# Changing a minibinder against a bacterial NIPSNAP domain-containing protein

The binder covers a surface of strands, helices and loops where aromatic and other nonpolar side chains lie among charged ones. This surface belongs to the target, a bacterial NIPSNAP domain-containing protein.

Target sequence: MIVEVRTYTTKPGLRGRFLDFFKDEAVPLQLSLGIEIVGPFIDMEDADVFVWLRVFPSPAERDKMKEALYEGEKWKNELEAIAMPMLERYEVVVADVPDWFVNEMAVTHHRSNML

Starting binder sequence: SKEEEAKIAAQLKEIYGKADEGDTDEAIALLVKFLNENSVSLESAMIILMDMAFYGNKHLEKKGISTKKFNAEAAKIKEALRAKAKATGTDIYP

Modelled complex:
């Protein structure tokens, strides 16, 4: 399982506007491609920072899904030009999740689905 | 350093200013020079490019001038940054 830990710093004062775009445009597009998203997590100390995660089953699925996203017409022709000017910087940690962590946390994730 | 940060900020202000004034050929030239002279991350280079493109497109659209040439030149720089990221294993997608 691959997790991308994504730390976004927006231009000053634009976090709220970026998060509206994220909710209304960026997340729905990624979900439509089968990409799992966790967050956003709002930085309590820096008003221009938030964190979010992307989760992929494997490195191969990550490459495939990211290509579908970033080479897709919606991103290339519309969303890139909206999103990028609102960002000051973005940082990505690409992390593997060890099997012992996934197996032990499976019960915790089960509990979060108390429908 | 503070001196290096101030120099970079001044260079970026000039790039964005030329784009915002509609001097888009000069903005492209200044951006290429900036990227050759400064060690910035590929992610930062992408943001700087997209910021310049935003200002230039806003001016050209307001004046009713075609954006096609400017956007084609910006796209060449974007492709070069993406190729460099791929060659170095760097993920530069937001």
């Amino acid at each position: 399982m691959i997790v991308e830990v994504r730390t976004y710093t927006t231009k000053p004062g634009l976090r709220g506007r970026f998060l509206d775009f994220f909710k209304d445009e960026a997340v729905p597009l990624q979900l439509s491609l089968g990409i799992e998203i966790v967050g956003p997590f709002i930085d309590m100390e820096d008003a221009d920072v938030f964190v979010w995660l992307r989760v992929f089953p494997s490195p191969a699925e990550r490459d495939k899904m990211k290509e579908a996203l970033y080479e897709g017409e919606k991103w290339k022709n519309e969303l890139e030009a909206i999103a990028m000017p609102m960002l000051e910087r973005y940082e990505v940690v690409v992390a593997d999740v060890p099997d012992w962590f996934v197996n032990e946390m499976a019960v915790t994730h089960h509990r979060s689905n108390m429908l | 350093s503070k001196e290096e940060e101030a120099k970079i900020a001044a260079q970026l202000k000039e790039i964005y200013g030329k784009a915002d004034e509609g001097d888009t050929d000069e903005a492209i030239a200044l951006l290429v020079k900036f990227l050759n002279e400064n060690s910035v991350s590929l992610e930062s280079a992408m943001i700087i490019l997209m910021d310049m493109a935003f200002y230039g497109n806003k001016h050209l659209e307001k004046k009713g001038i075609s954006t096609k040439k400017f956007n084609a030149e910006a796209a060449k720089i974007k492709e070069a940054l993406r190729a460099k990221a791929k060659a170095t294993g760097t993920d530069i997608y937001p």

The 94-residue binder meets the target through its third helix, its fourth helix and a C-terminal loop. All structures and outcomes here are computed from models of the interface, and none is measured. Each candidate is made from the running best and compared with it, and its changes carry forward only if it becomes the new running best.

## Arginine in place of Ile48

Q: What happens with arginine in place of Ile48, in the binder's third helix?

A: The candidate is a far poorer predicted binder. Ile48 has no consistent contact with the target, yet the changed binder cannot be placed reliably. The contacts do not explain this, though a charge here may disturb the binder's own packing.

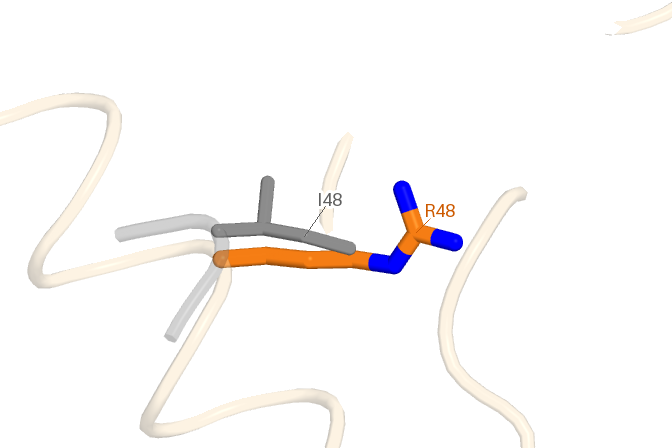
Arginine in place of Ile48, with the old side chain gray and the new one orange; target residues, blue in close-ups, are too distant to appear. In every panel, a dashed line is a polar contact in that particular model; the description keeps to bonds found in a majority of the models.

## Lysine in place of Asp51

Q: How does the third helix take a charge reversal, lysine in place of Asp51?

A: The change is expected to reduce affinity sharply. Asp51 forms a salt bridge with target Lys11, whereas the candidate has no dependable binding position. Setting two positive charges together probably turns attraction into repulsion.

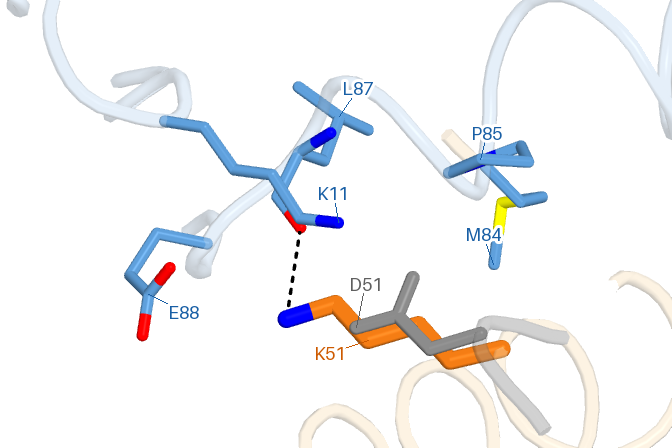
Lysine in place of Asp51, with target Lys11, Leu87 and Glu88.

## Phenylalanine in place of Met50

Q: What does phenylalanine in place of Met50 do in the same helix?

A: It gives a better predicted binder, which becomes the running best. Met50 rests against target Glu80 and Met84, and phenylalanine keeps both while adding Ala81. The broad, rigid ring appears to cover this target helix more fully than flexible methionine.

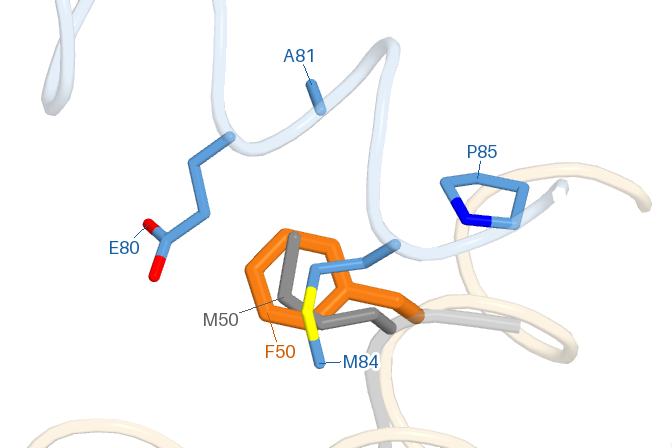
Phenylalanine in place of Met50, with target Glu80, Ala81 and Met84.

## Valine in place of Tyr93

Q: In the binder's terminal loop, what follows from valine in place of Tyr93?

A: A large drop in affinity is expected. In the running best, Tyr93 makes a backbone hydrogen bond to target Arg6, lies against Tyr70 and hydrogen-bonds to Glu71. Valine keeps the first two interactions, and binder Pro94 gains contact with target Tyr8. The lost bond may contribute, or a branched nonpolar residue may suit this loop badly.

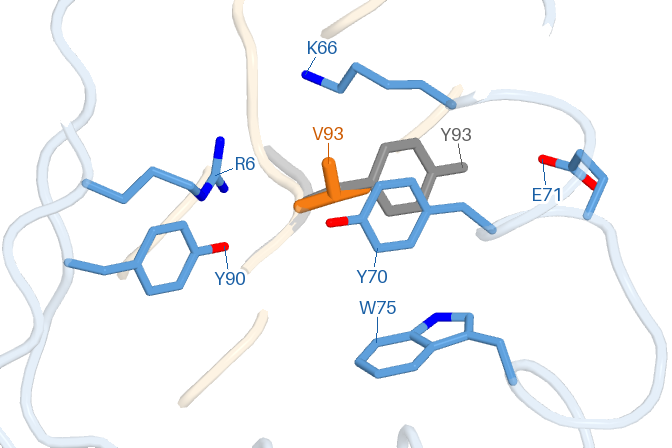
Valine in place of Tyr93, with target Arg6, Tyr70 and Glu71.

## Valine in place of Phe50

Q: How does a smaller nonpolar residue fare, with valine in place of Phe50?

A: It makes a much poorer predicted binder. Phe50 covers target Glu80, Ala81 and Met84, but with valine the model finds no convincing complex. Valine is probably too short to span that patch.

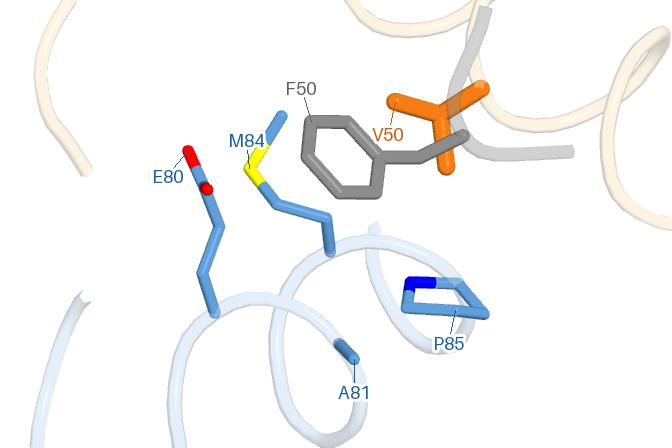
Valine in place of Phe50, with target Glu80, Ala81 and Met84.

## Arginine in place of Ile47

Q: What is the effect of arginine in place of Ile47, in the third helix?

A: It is expected to reduce affinity greatly. Ile47 sits against target Arg89 and Tyr90. Arginine keeps Tyr90 and hydrogen-bonds to the backbone of Glu88, but leaves Arg89, while binder Asp91 loses its salt bridge to target Arg62. The new bond seemingly cannot repay those losses.

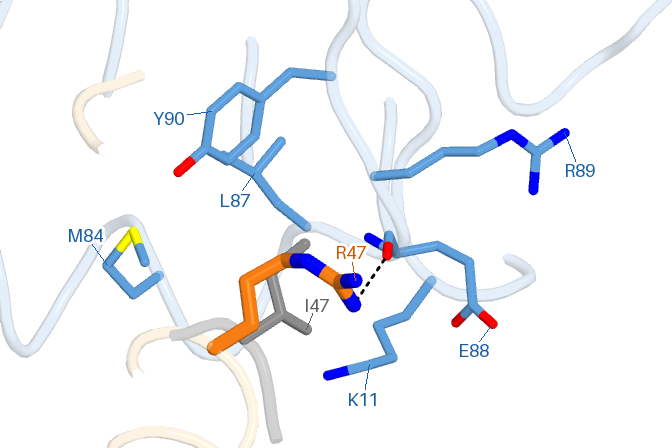
Arginine in place of Ile47, with target Glu88, Arg89 and Tyr90.

## Tryptophan in place of Asp91

Q: How does the terminal loop respond to tryptophan in place of Asp91?

A: The result is a poorer predicted binder. Asp91 forms salt bridges with target Arg62 and Lys66, despite lying near the like-charged Glu4. Tryptophan instead leans on Lys66 and Tyr70, and binder Pro94 picks up target Tyr8 and Leu87. Charge pairing seems more valuable here than added packing.

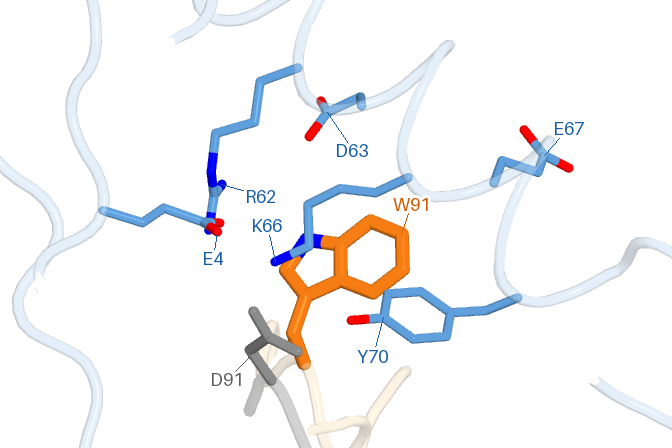
Tryptophan in place of Asp91, with target Glu4, Arg62, Lys66 and Tyr70.

## Glutamate in place of Asp51, asparagine in place of Phe54

Q: What if the third helix carries glutamate in place of Asp51 and asparagine in place of Phe54?

A: Together they are expected to reduce affinity steeply. Glutamate preserves the salt bridge to target Lys11, but asparagine only grazes target Pro85, where phenylalanine rests. Losing that nonpolar contact is a plausible cause, although neither change is tested alone.

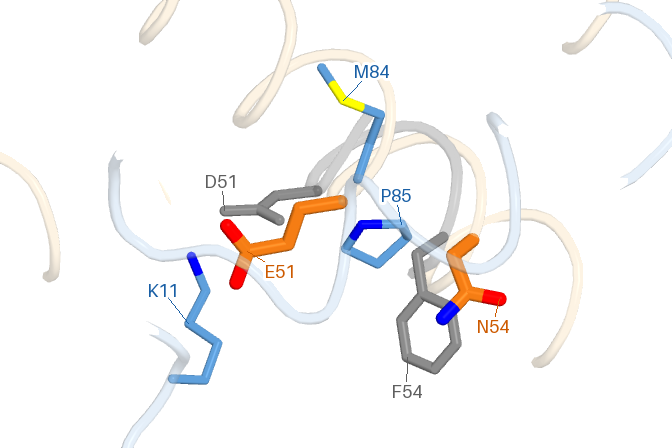
Glutamate in place of Asp51 and asparagine in place of Phe54, with target Lys11 and Pro85.

## Histidine in place of Lys78, glutamine in place of Tyr93

Q: What comes of histidine in place of Lys78, in the fourth helix, with glutamine in place of Tyr93?

A: This candidate is a far poorer predicted binder. The salt bridge from Lys78 to target Glu80 gives way to a hydrogen bond, likely weaker because histidine is mostly neutral. Glutamine retains target Arg6 and Tyr70 but loses Glu71. Either change could be responsible.

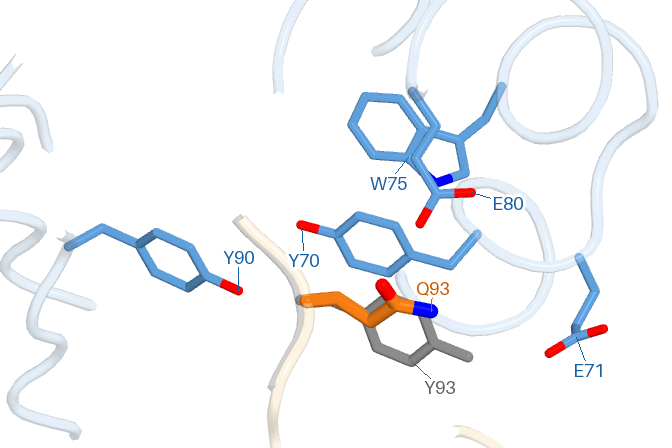
Glutamine in place of Tyr93, with target Tyr70, Glu71 and Trp75.

## Tryptophan in place of Glu43

Q: How does tryptophan in place of Glu43 work out in the third helix?

A: Expected affinity falls a long way. Glu43 touches only target Tyr90, while tryptophan also reaches Met84, Leu87 and Arg89, and binder Tyr93 gains a backbone hydrogen bond to Tyr90. However, binder Ile47 loses target Arg89 and Tyr90, and binder Pro94 loses Tyr90 too. The bulky ring appears to displace its neighbours.

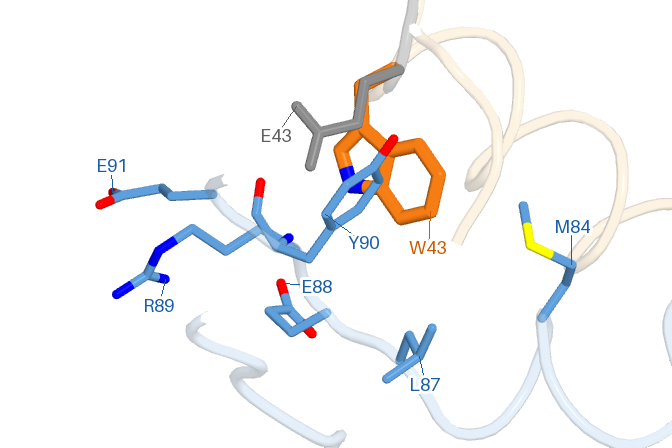
Tryptophan in place of Glu43, with target Met84, Leu87, Arg89 and Tyr90.

## Histidine in place of Arg82, asparagine in place of Tyr93

Q: What comes of histidine in place of Arg82, in the fourth helix, with asparagine in place of Tyr93?

A: The pair is expected to enhance affinity, and both join Phe50 in the running best. Arg82 forms a salt bridge with target Glu80, whereas histidine has no lasting target contact. Asparagine keeps target Arg6 and Tyr70 but gives up Glu71, so that bond is dispensable here. These losses do not explain the gain, and neither change can be credited alone.

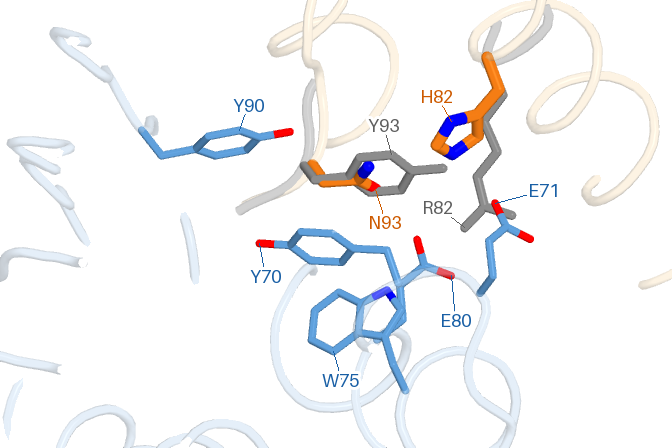
Histidine in place of Arg82 and asparagine in place of Tyr93, with target Tyr70, Glu71 and Glu80.

## Tyrosine in place of Phe50

Q: What does an added hydroxyl do, with tyrosine in place of Phe50?

A: It yields a much poorer predicted binder. Tyrosine keeps the ring's contacts with target Glu80, Ala81 and Met84 and adds a hydrogen bond to Glu80, so the contacts offer no explanation. Perhaps removing water from the hydroxyl costs more than the bond returns.

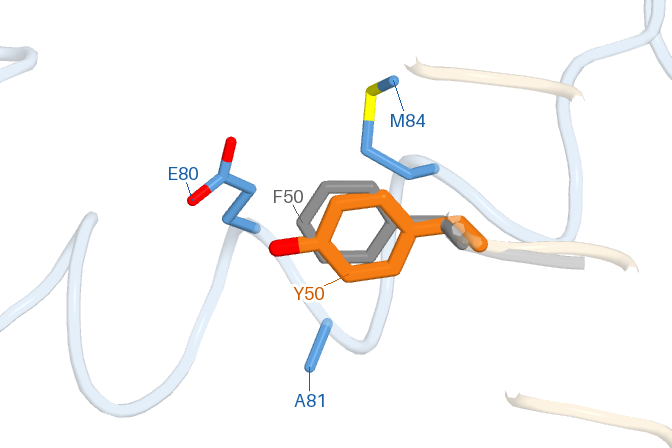
Tyrosine in place of Phe50, with target Glu80, Ala81 and Met84.

## Leucine in place of Asn93

Q: How does the loop fare with leucine in place of Asn93, similar in size but nonpolar?

A: The change is expected to reduce affinity severely. Both residues make the backbone hydrogen bond to target Arg6 and touch Tyr70, which binder Pro94 now also packs against. The contacts leave the drop unexplained, but together with valine it suggests that aliphatic side chains fit poorly here.

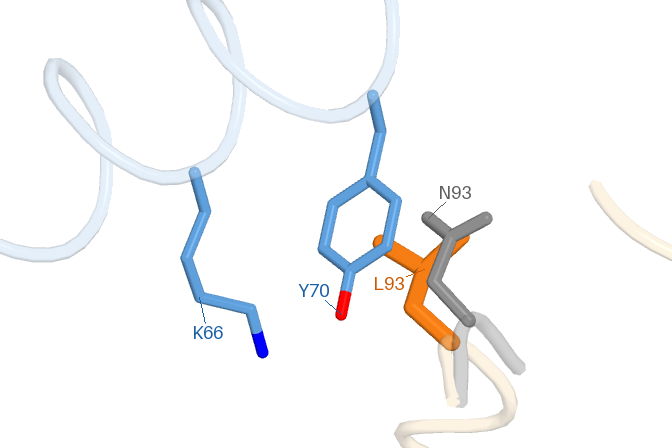
Leucine in place of Asn93, with target Lys66 and Tyr70.

## Phenylalanine in place of Ile47, tryptophan in place of Ile92

Q: What happens with phenylalanine in place of Ile47 and, in the loop, tryptophan in place of Ile92?

A: A far poorer predicted binder results. Position 47 extends from target Tyr90 alone to Met84, Leu87 and Arg89 as well. Position 92 trades its backbone hydrogen bond to target Tyr90 for a bond to Glu80 and packing against Met84 and Tyr90. Binder Asn93 gains backbone bonds to target Tyr70 and Tyr90, and binder Pro94 settles against Tyr70, while binder Asp91 leaves target Glu4 and Lys66. The loop seems to shift unfavorably, though either ring could be the cause.

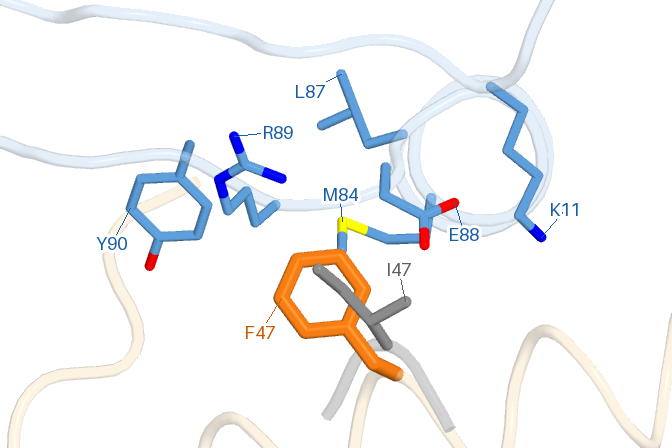
Phenylalanine in place of Ile47, with target Met84, Leu87, Arg89 and Tyr90.

## Arginine in place of Glu43

Q: How does the third helix take arginine in place of Glu43, a charge reversal?

A: It is expected to enhance affinity, and this candidate becomes the running best. Arginine keeps glutamate's contact with target Tyr90 and adds Val92. No salt bridge appears, so the benefit may come from a long, flexible chain reaching along the target strand.

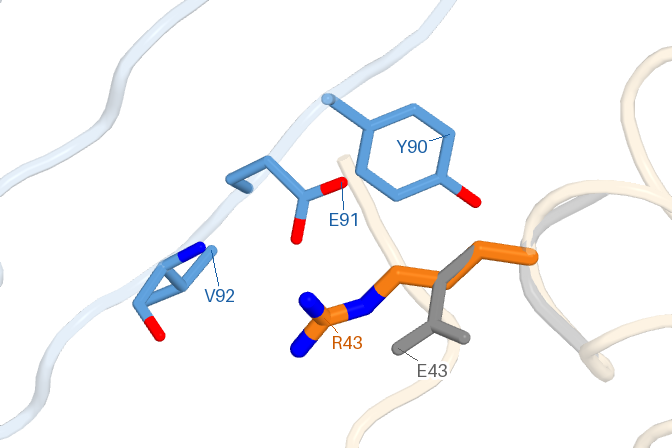
Arginine in place of Glu43, with target Tyr90, Glu91 and Val92.

## Tyrosine in place of Lys78 and of Asp91

Q: What follows from tyrosine in place of both Lys78 and Asp91?

A: The candidate is a much poorer predicted binder. Lys78 pairs with target Glu80 and Asp91 with target Lys66, and with tyrosines the binder's placement becomes uncertain. Removing both salt bridges is a likely reason, but their shares cannot be separated.

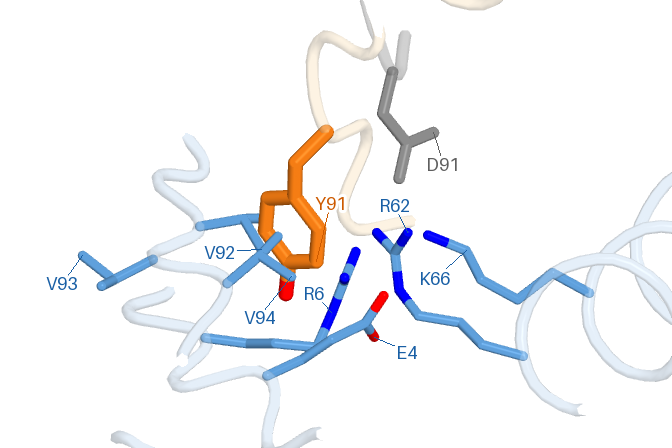
Tyrosine in place of Asp91, laid onto the earlier design's pose, with target Glu4, Arg62 and Lys66.

## Valine in place of Arg43

Q: What does a short, branched side chain do, with valine in place of Arg43?

A: It is expected to reduce affinity greatly. Valine still touches target Tyr90 but no longer meets Val92, which supports the inference that reach matters here.

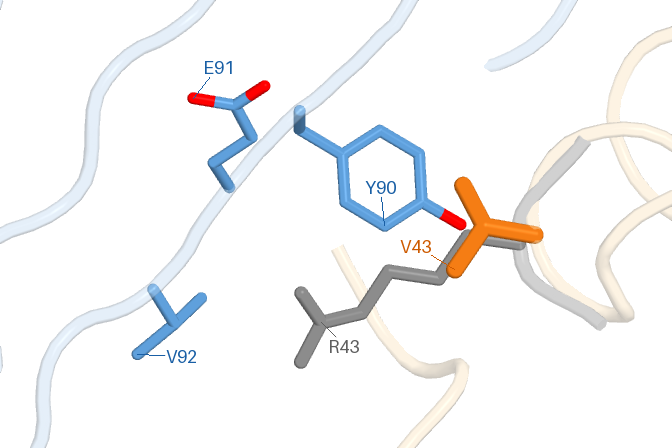
Valine in place of Arg43, with target Tyr90, Glu91 and Val92.

## The overall best and what the predictions favor

The overall best carries arginine in place of Glu43, phenylalanine in place of Met50, histidine in place of Arg82 and asparagine in place of Tyr93. It is a far better predicted binder than the start, and its interface is modelled with confidence.

Final binder sequence: SKEEEAKIAAQLKEIYGKADEGDTDEAIALLVKFLNENSVSLRSAMIILFDMAFYGNKHLEKKGISTKKFNAEAAKIKEALHAKAKATGTDINP

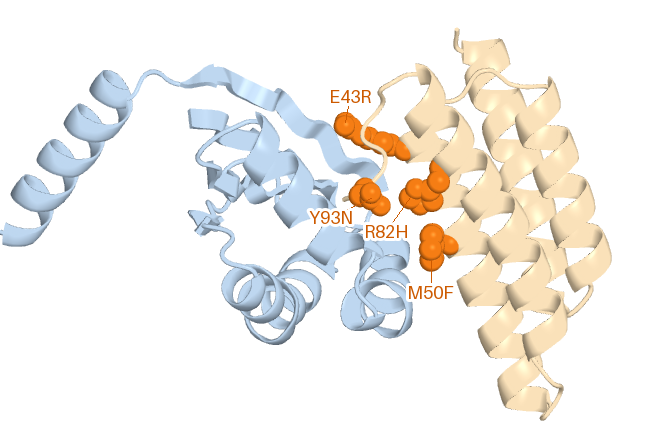
The whole final complex, with the target pale blue, the binder pale orange and the side chains that differ from the start as orange spheres.

The predictions favor a third helix with well-fitted nonpolar side chains: Ile47 against target Leu87 and Tyr90, Phe50 across target Glu80, Ala81 and Met84, and probably Phe54 on target Pro85. Binder position 43 does best with a long, flexible residue that reaches target Val92.

Around these, they favor complementary charges: binder Asp51 for target Lys11, binder Asp91 for target Lys66 and, less certainly, binder Lys78 for target Glu80. The loop from Ile92 to Pro94 supplies backbone hydrogen bonds to target Arg6, Tyr70 and Tyr90, with the proline nestled against Trp75, Met84 and Tyr90. Small, polar asparagine suits position 93, at least alongside His82.

The predictions argue against positive charge at binder positions 47, 48 and 51, valine or tyrosine at 50, aliphatic residues at 93, and bulky rings that gain contacts at the expense of existing packing or salt bridges.